Nanobody design against a bacterial VOC family protein

The target was a bacterial VOC family protein, or possibly one domain of it: ATDSGTFHDFTFTPGVSMIVSCRDQEEIDRYWAGLSAVPEAERCGWCVDRWGVSWQVVPYNIAELMADAATRDKILHMGKIDLTKL

The starting nanobody, numbered sequentially like the target, was: QVQLVESGGGLVQTGDSLRLSCAASGRLSSIFLMGWFRQAPGKERELVAAIDWNNPNPYYADFAKGRFTISRDNAKNMLYLRMSSLKPEDTAVYYCAALVIDREGGKYTAEWYWGQGTQVTVSS

All structures and changes in binding described here were predicted, not measured.

In trial 1, our model suggested that N54R+A110L severely hindered recognition of the target. Binder Asn54 in CDR2 had grazed target Ser17 and Gln56, while Ala110 in CDR3 had rested against target Arg72 and Leu76. The variant could not be placed reliably. Either larger side chain may have crowded the interface, and neither was kept.

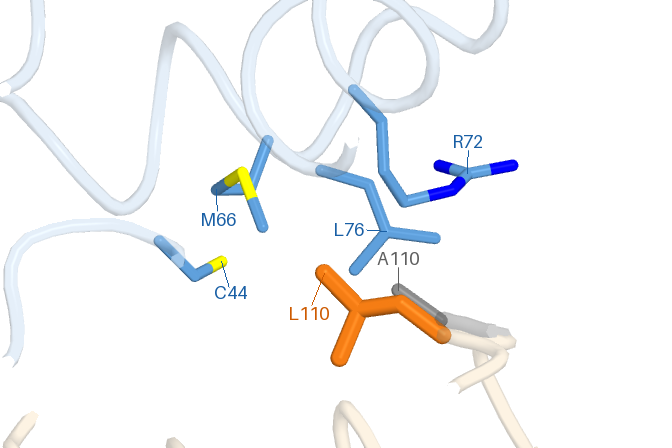
A110L laid onto the earlier pose near target Cys44, Met66, Arg72 and Leu76, with the old side chain gray, the new one orange and target residues blue. In every panel, a dashed line is a polar contact in that particular model; some don't hold up in repeat predictions, and the text doesn't count them.

After D52W in trial 2, the predicted affinity was higher. Binder Asp52 in CDR2 had lain against target Ile19. With a shift in pose, tryptophan reached both Ile19 and Ile62. An aromatic ring probably suited these aliphatic side chains better than a carboxylate, which is costly to remove from water. This became the best design so far.

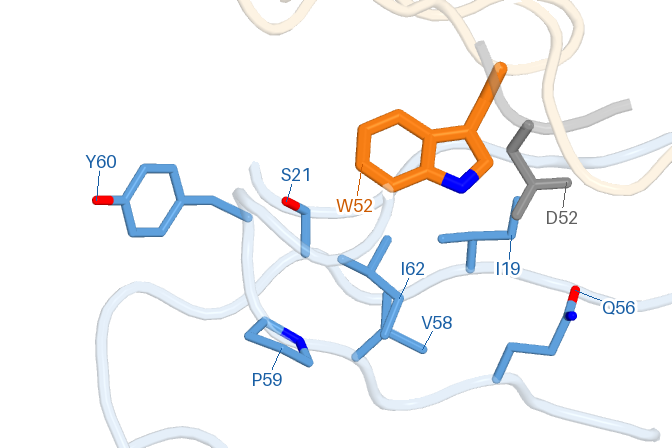
D52W among target Ile19, Val58 and Ile62.

Trial 3 evaluated Y108M, which was predicted to help binding. In the shifted pose, binder Tyr108 in CDR3 had leaned on target Arg43 alone. Methionine kept that contact and added Cys44 and Leu76, perhaps because a flexible nonpolar chain followed the surface better than a rigid ring. Met108 was carried forward.

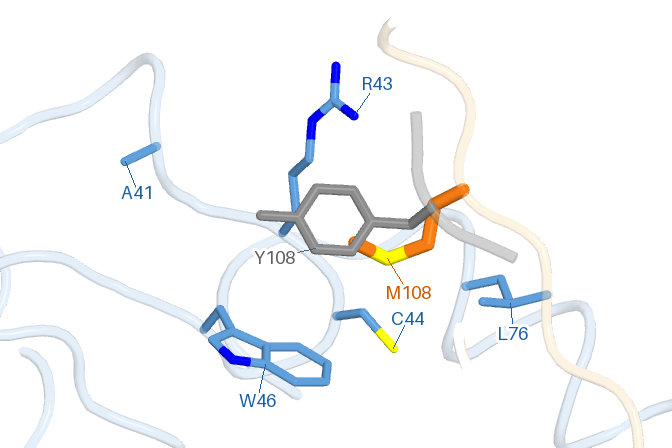
Y108M beside target Arg43, Cys44 and Leu76.

Our model suggested that N57Q, in trial 4, had little effect on recognition. Neither asparagine nor the longer glutamine at this CDR2 position touched the target consistently, so the binder kept Asn57.

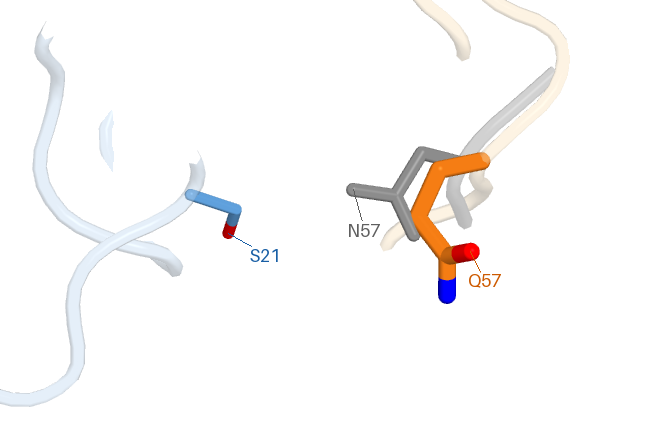
N57Q near target Ser21.

After Y59S in trial 5, the expected affinity was much lower. Binder Tyr59 in CDR2 had sat against target Tyr60, Asn61 and Glu64 and formed a hydrogen bond with Glu64. The serine variant had no dependable pose. Serine retained a hydroxyl but presumably lacked the reach and surface of the ring, and Tyr59 stayed.

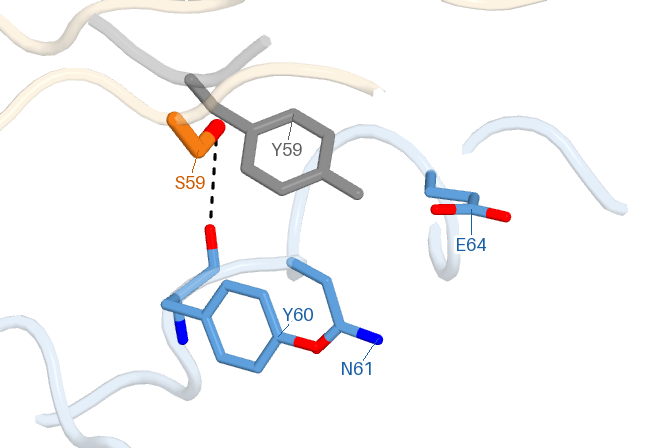
Y59S beside target Tyr60, Asn61 and Glu64.

Binding was evaluated for G106K in trial 6 and was predicted to be about the same. Binder Gly106 in CDR3 had made no lasting contact, and lysine only brushed target Arg43, an unpromising partner for another positive charge. The pose moved, and binder Met108 lost target Leu76. The mutation was dropped.

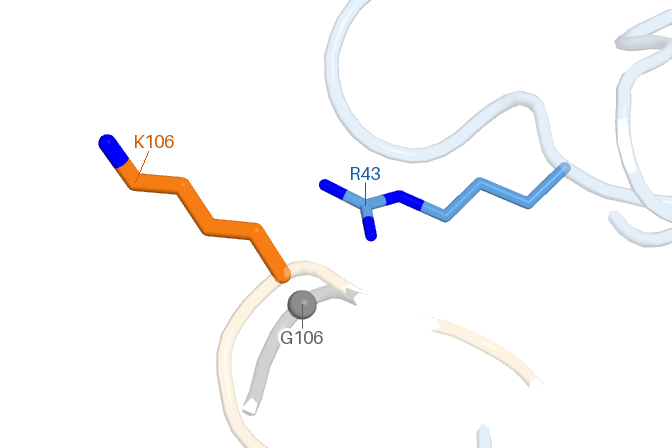
G106K near target Arg43.

In trial 7, our model suggested that L99I strongly hindered recognition. Binder Leu99 in CDR3 had packed against target Met66, and with isoleucine the binding mode became uncertain. The two residues are equal in size, but isoleucine branches closer to the backbone, so shape probably mattered here as well as hydrophobicity. Leu99 was retained.

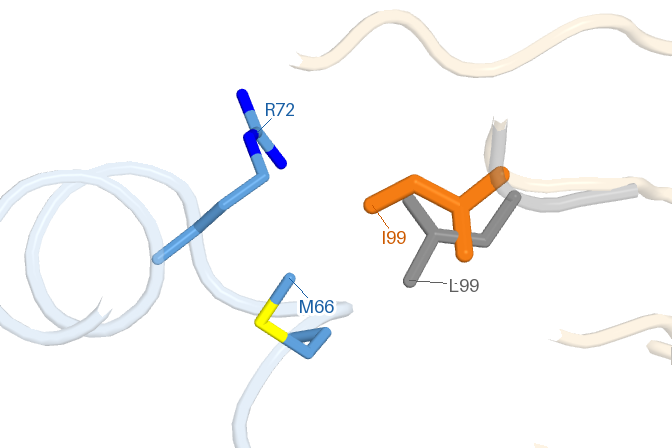
L99I beside target Met66 and Arg72.

After W52F+R103S in trial 8, the modelled affinity rose. Binder Phe52 kept tryptophan's contacts with target Ile19 and Ile62 and added Val58, suggesting a good fit for the smaller ring. In CDR3, Arg103 had lain on target Trp46, whereas serine hydrogen-bonded to the backbone of target Phe12. Either change could have supplied the gain, and both entered the best design so far.

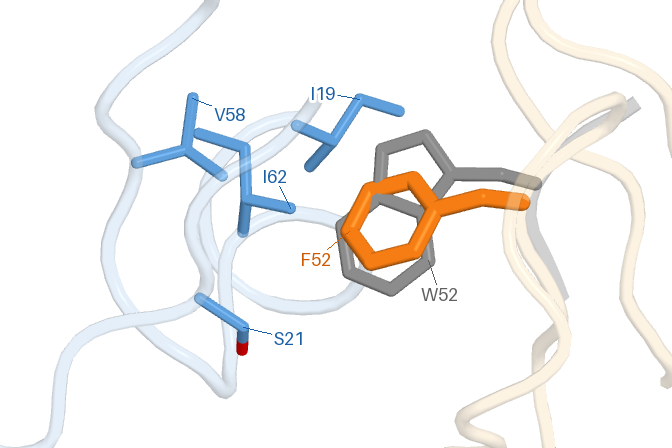
W52F among target Ile19, Val58 and Ile62.

Trial 9 evaluated A110V, which neither helped nor hurt predicted binding. Binder Ala110 had touched target Arg72 and Leu76, while valine touched Met66 and Arg72. Binder Ser103 and Met108 gained packing against target Phe12, but Trp112 lost target Ala67. These exchanges seemed to cancel, and Ala110 remained.

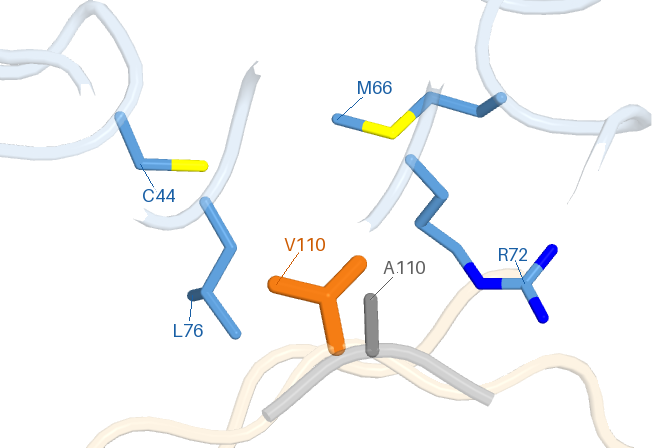
A110V among target Cys44, Met66, Arg72 and Leu76.

Our model suggested that A50Q, in trial 10, left recognition essentially unchanged. Binder Ala50 in CDR2 had scarcely reached target Ala63. Glutamine packed against it and hydrogen-bonded to the backbone of target Tyr60 and Ala63, and binder Trp112 also met Ala63. However, binder Tyr59 lost its hydrogen bond to target Glu64, which may have offset the gains. The best design so far was unchanged.

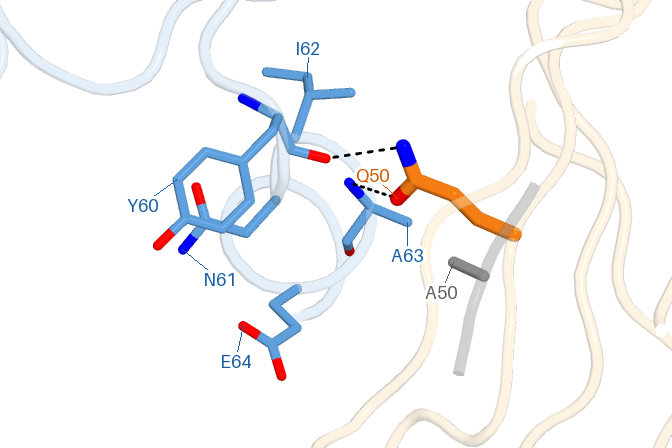
A50Q along the target stretch from Tyr60 to Glu64.

After A50L in trial 11, the predicted affinity fell sharply. Where alanine had lightly touched target Ala63, leucine left the binder without a reliable placement. Since glutamine had fitted, size alone was an unlikely cause. A branched nonpolar side chain may have crowded the target backbone while offering it no hydrogen bonds. Leucine was not adopted.

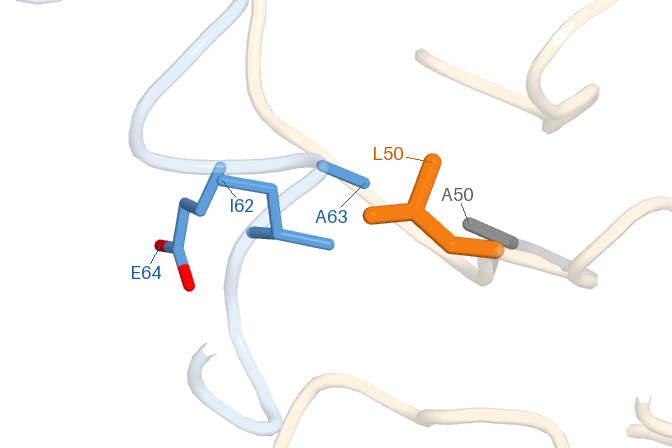
A50L laid onto the earlier pose near target Ile62, Ala63 and Glu64.

Binding was evaluated for L33V+N55W in trial 12, and the pair was predicted to hurt it. Shortening binder Leu33 in CDR1 to valine reduced its packing on target Ala63 to a light touch. In CDR2, Asn55 had contacted target Ile19, and tryptophan covered both Met18 and Ile19. This trial alone could not assign the loss to either mutation, and both were discarded.

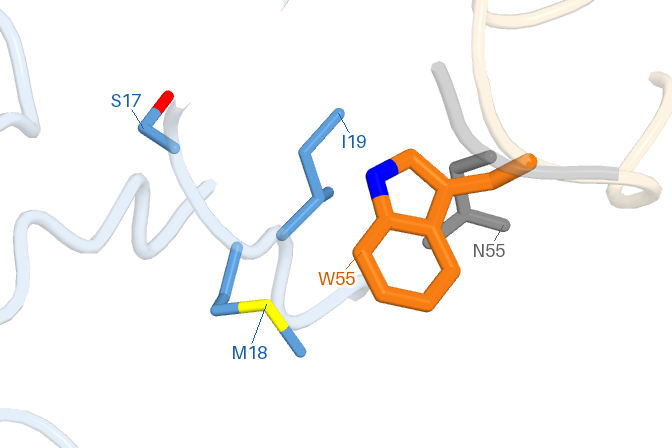
N55W beside target Ser17, Met18 and Ile19.

In trial 13, our model suggested that A50Q+N55W hindered recognition. Binder Gln50 again bonded to the backbone of target Tyr60 and Ala63, with Trp112 gaining Ala63 and Tyr59 losing its bond to Glu64. Binder Trp55 again spread over target Met18 and Ile19. Because A50Q alone had been neutral, tryptophan was the likelier cause, although its contacts did not show why. The pair was not kept.

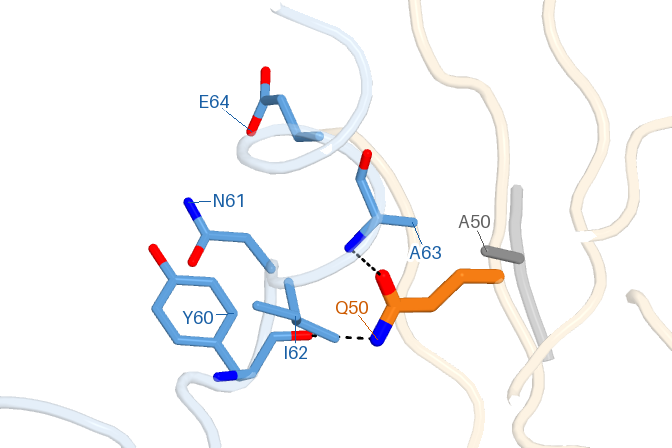
A50Q beside target Tyr60, Ala63 and Glu64.

After S30K+G105V in trial 14, the computed affinity was about the same. Neither original binder residue had a persistent contact. Lys30 in CDR1 skimmed target Pro14, Val105 in CDR3 settled against target His8, and Tyr59 gained packing on target Glu64. These additions apparently contributed little, and neither mutation was retained.

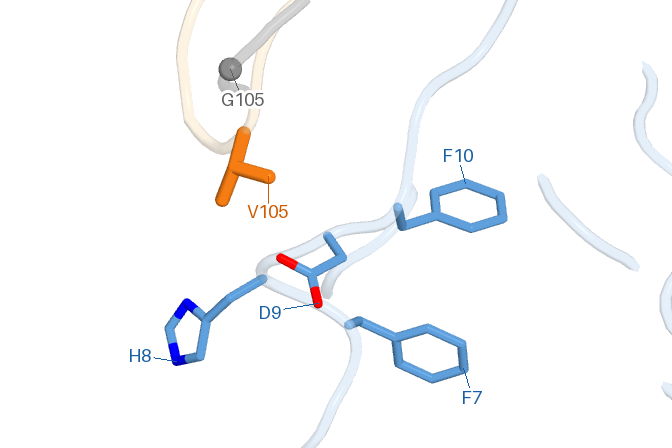
G105V near target Phe7, His8, Asp9 and Phe10.

Trial 15 evaluated L33V alone, which made no clear difference to predicted binding. Valine again loosened the contact with target Ala63, while binder Tyr59 gained packing on target Glu64. This pointed to N55W as the source of the loss in trial 12. Leu33 stayed in place.

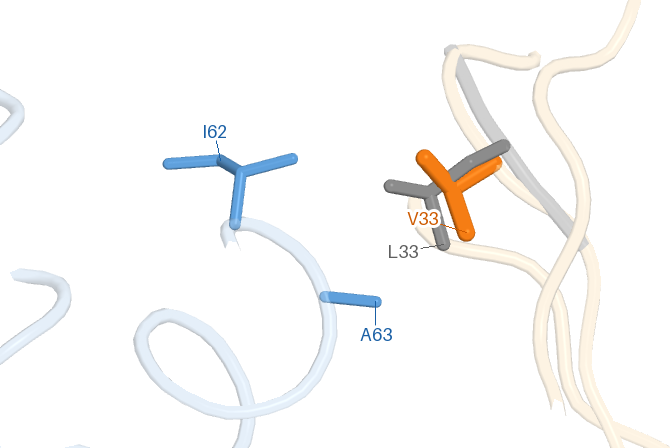
L33V beside target Ile62 and Ala63.

Our model suggested that A50Q+S103E, in trial 16, enhanced recognition. Binder Gln50 made its hydrogen bonds to the backbone of target Tyr60 and Ala63, and Trp112 picked up Ala63. Binder Ser103 had bonded to the backbone of target Phe12, whereas glutamate lay against target Arg43 and formed a salt bridge with it. As A50Q alone had been neutral, the charge pair was a plausible source of the gain, though S103E was never tested separately. Both mutations joined the best design so far.

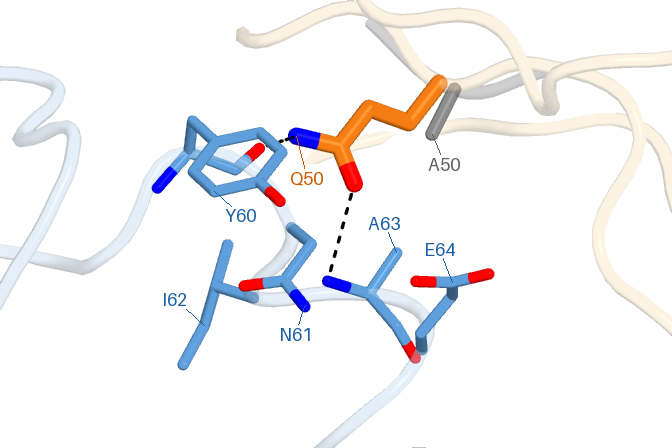
A50Q near target Tyr60, Asn61 and Ala63.

After K107H in trial 17, the expected affinity hardly changed. Neither lysine nor histidine at this CDR3 position engaged the target steadily, and the binder kept Lys107.

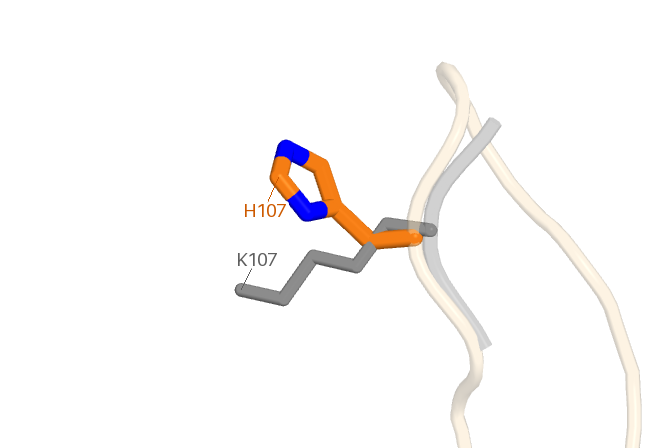
K107H, with no target residue close enough to be drawn.

Binding was evaluated for F32S+F52L in trial 18 and was predicted to suffer badly. Binder Phe32 in CDR1 had rested on target Gln56 and Ile62, and serine held neither. Leucine at binder position 52 kept target Ile19 but lost Val58 and Ile62. Removing both rings probably left this largely hydrophobic patch poorly covered, although their separate costs were unknown. Both phenylalanines were retained.

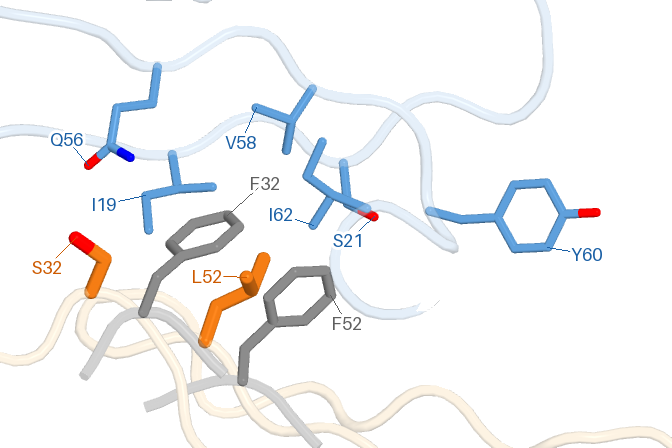
F52L and F32S near target Ile19, Gln56, Val58 and Ile62.

In trial 19, our model suggested that N55W+N57Q hindered recognition. Binder Asn55 had by then only grazed target Ile19, and tryptophan packed on Met18 and Ile19. Binder Gln57 brushed target Ser21, which Asn57 had not, and Asn54 gained target Gly15. The extra contacts did not explain the loss, but every variant containing Trp55 had fared worse, and N57Q had been neutral in an earlier design. Neither mutation was kept.

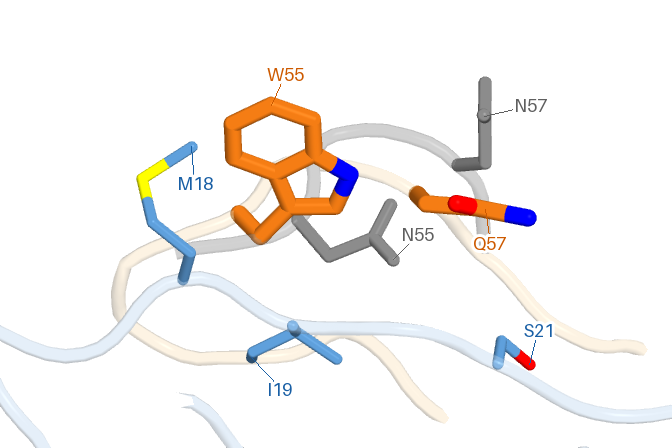
N55W and N57Q near target Met18, Ile19 and Ser21, with the old binder laid onto the new pose.

The best design overall came from trial 16 and differed from the start by A50Q+D52F+R103E+Y108M. It had a confidently modelled interface and was predicted to bind far better than the starting nanobody. Its sequence was: QVQLVESGGGLVQTGDSLRLSCAASGRLSSIFLMGWFRQAPGKERELVAQIFWNNPNPYYADFAKGRFTISRDNAKNMLYLRMSSLKPEDTAVYYCAALVIDEEGGKMTAEWYWGQGTQVTVSS

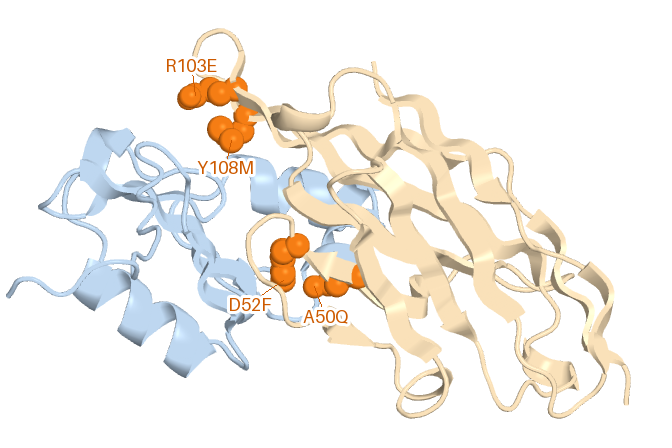
The final complex, with the target pale blue, the binder pale orange and the side chains that differ from the start as orange spheres.

Overall, the predictions favored aromatic cover for the target's hydrophobic patch, with binder Phe52 on target Ile19, Val58 and Ile62, and binder Phe32 on target Gln56 and Ile62. Around target Arg43, they favored a flexible nonpolar methionine at binder position 108 and, in combination with Gln50, an acidic residue at 103. Binder Ile101 covered target Trp46, though this position was never varied.

Along the target stretch from Tyr60 to Ala67, the predictions favored binder Tyr59 against Tyr60 and Asn61, and binder Leu99 against Met66. Position 50 accepted either a small alanine or a glutamine able to bond to the target backbone. Binder Trp112 packed on target Ala63, Met66 and Ala67 and bonded to the Met66 backbone, while framework residues Phe37 and Leu47 lay along the same helix; these too were never varied. Alanine or valine sufficed at binder position 110, next to target Arg72, and leucine or valine at 33.

The predictions argued against serine at binder position 59, isoleucine at 99, leucine at 50 and losing the rings at 32 and 52 together. They also disfavored N54R+A110L and every combination containing Trp55. The mutations tried at peripheral binder positions 30, 57, 105, 106 and 107 brought no predicted benefit, even when they added contacts.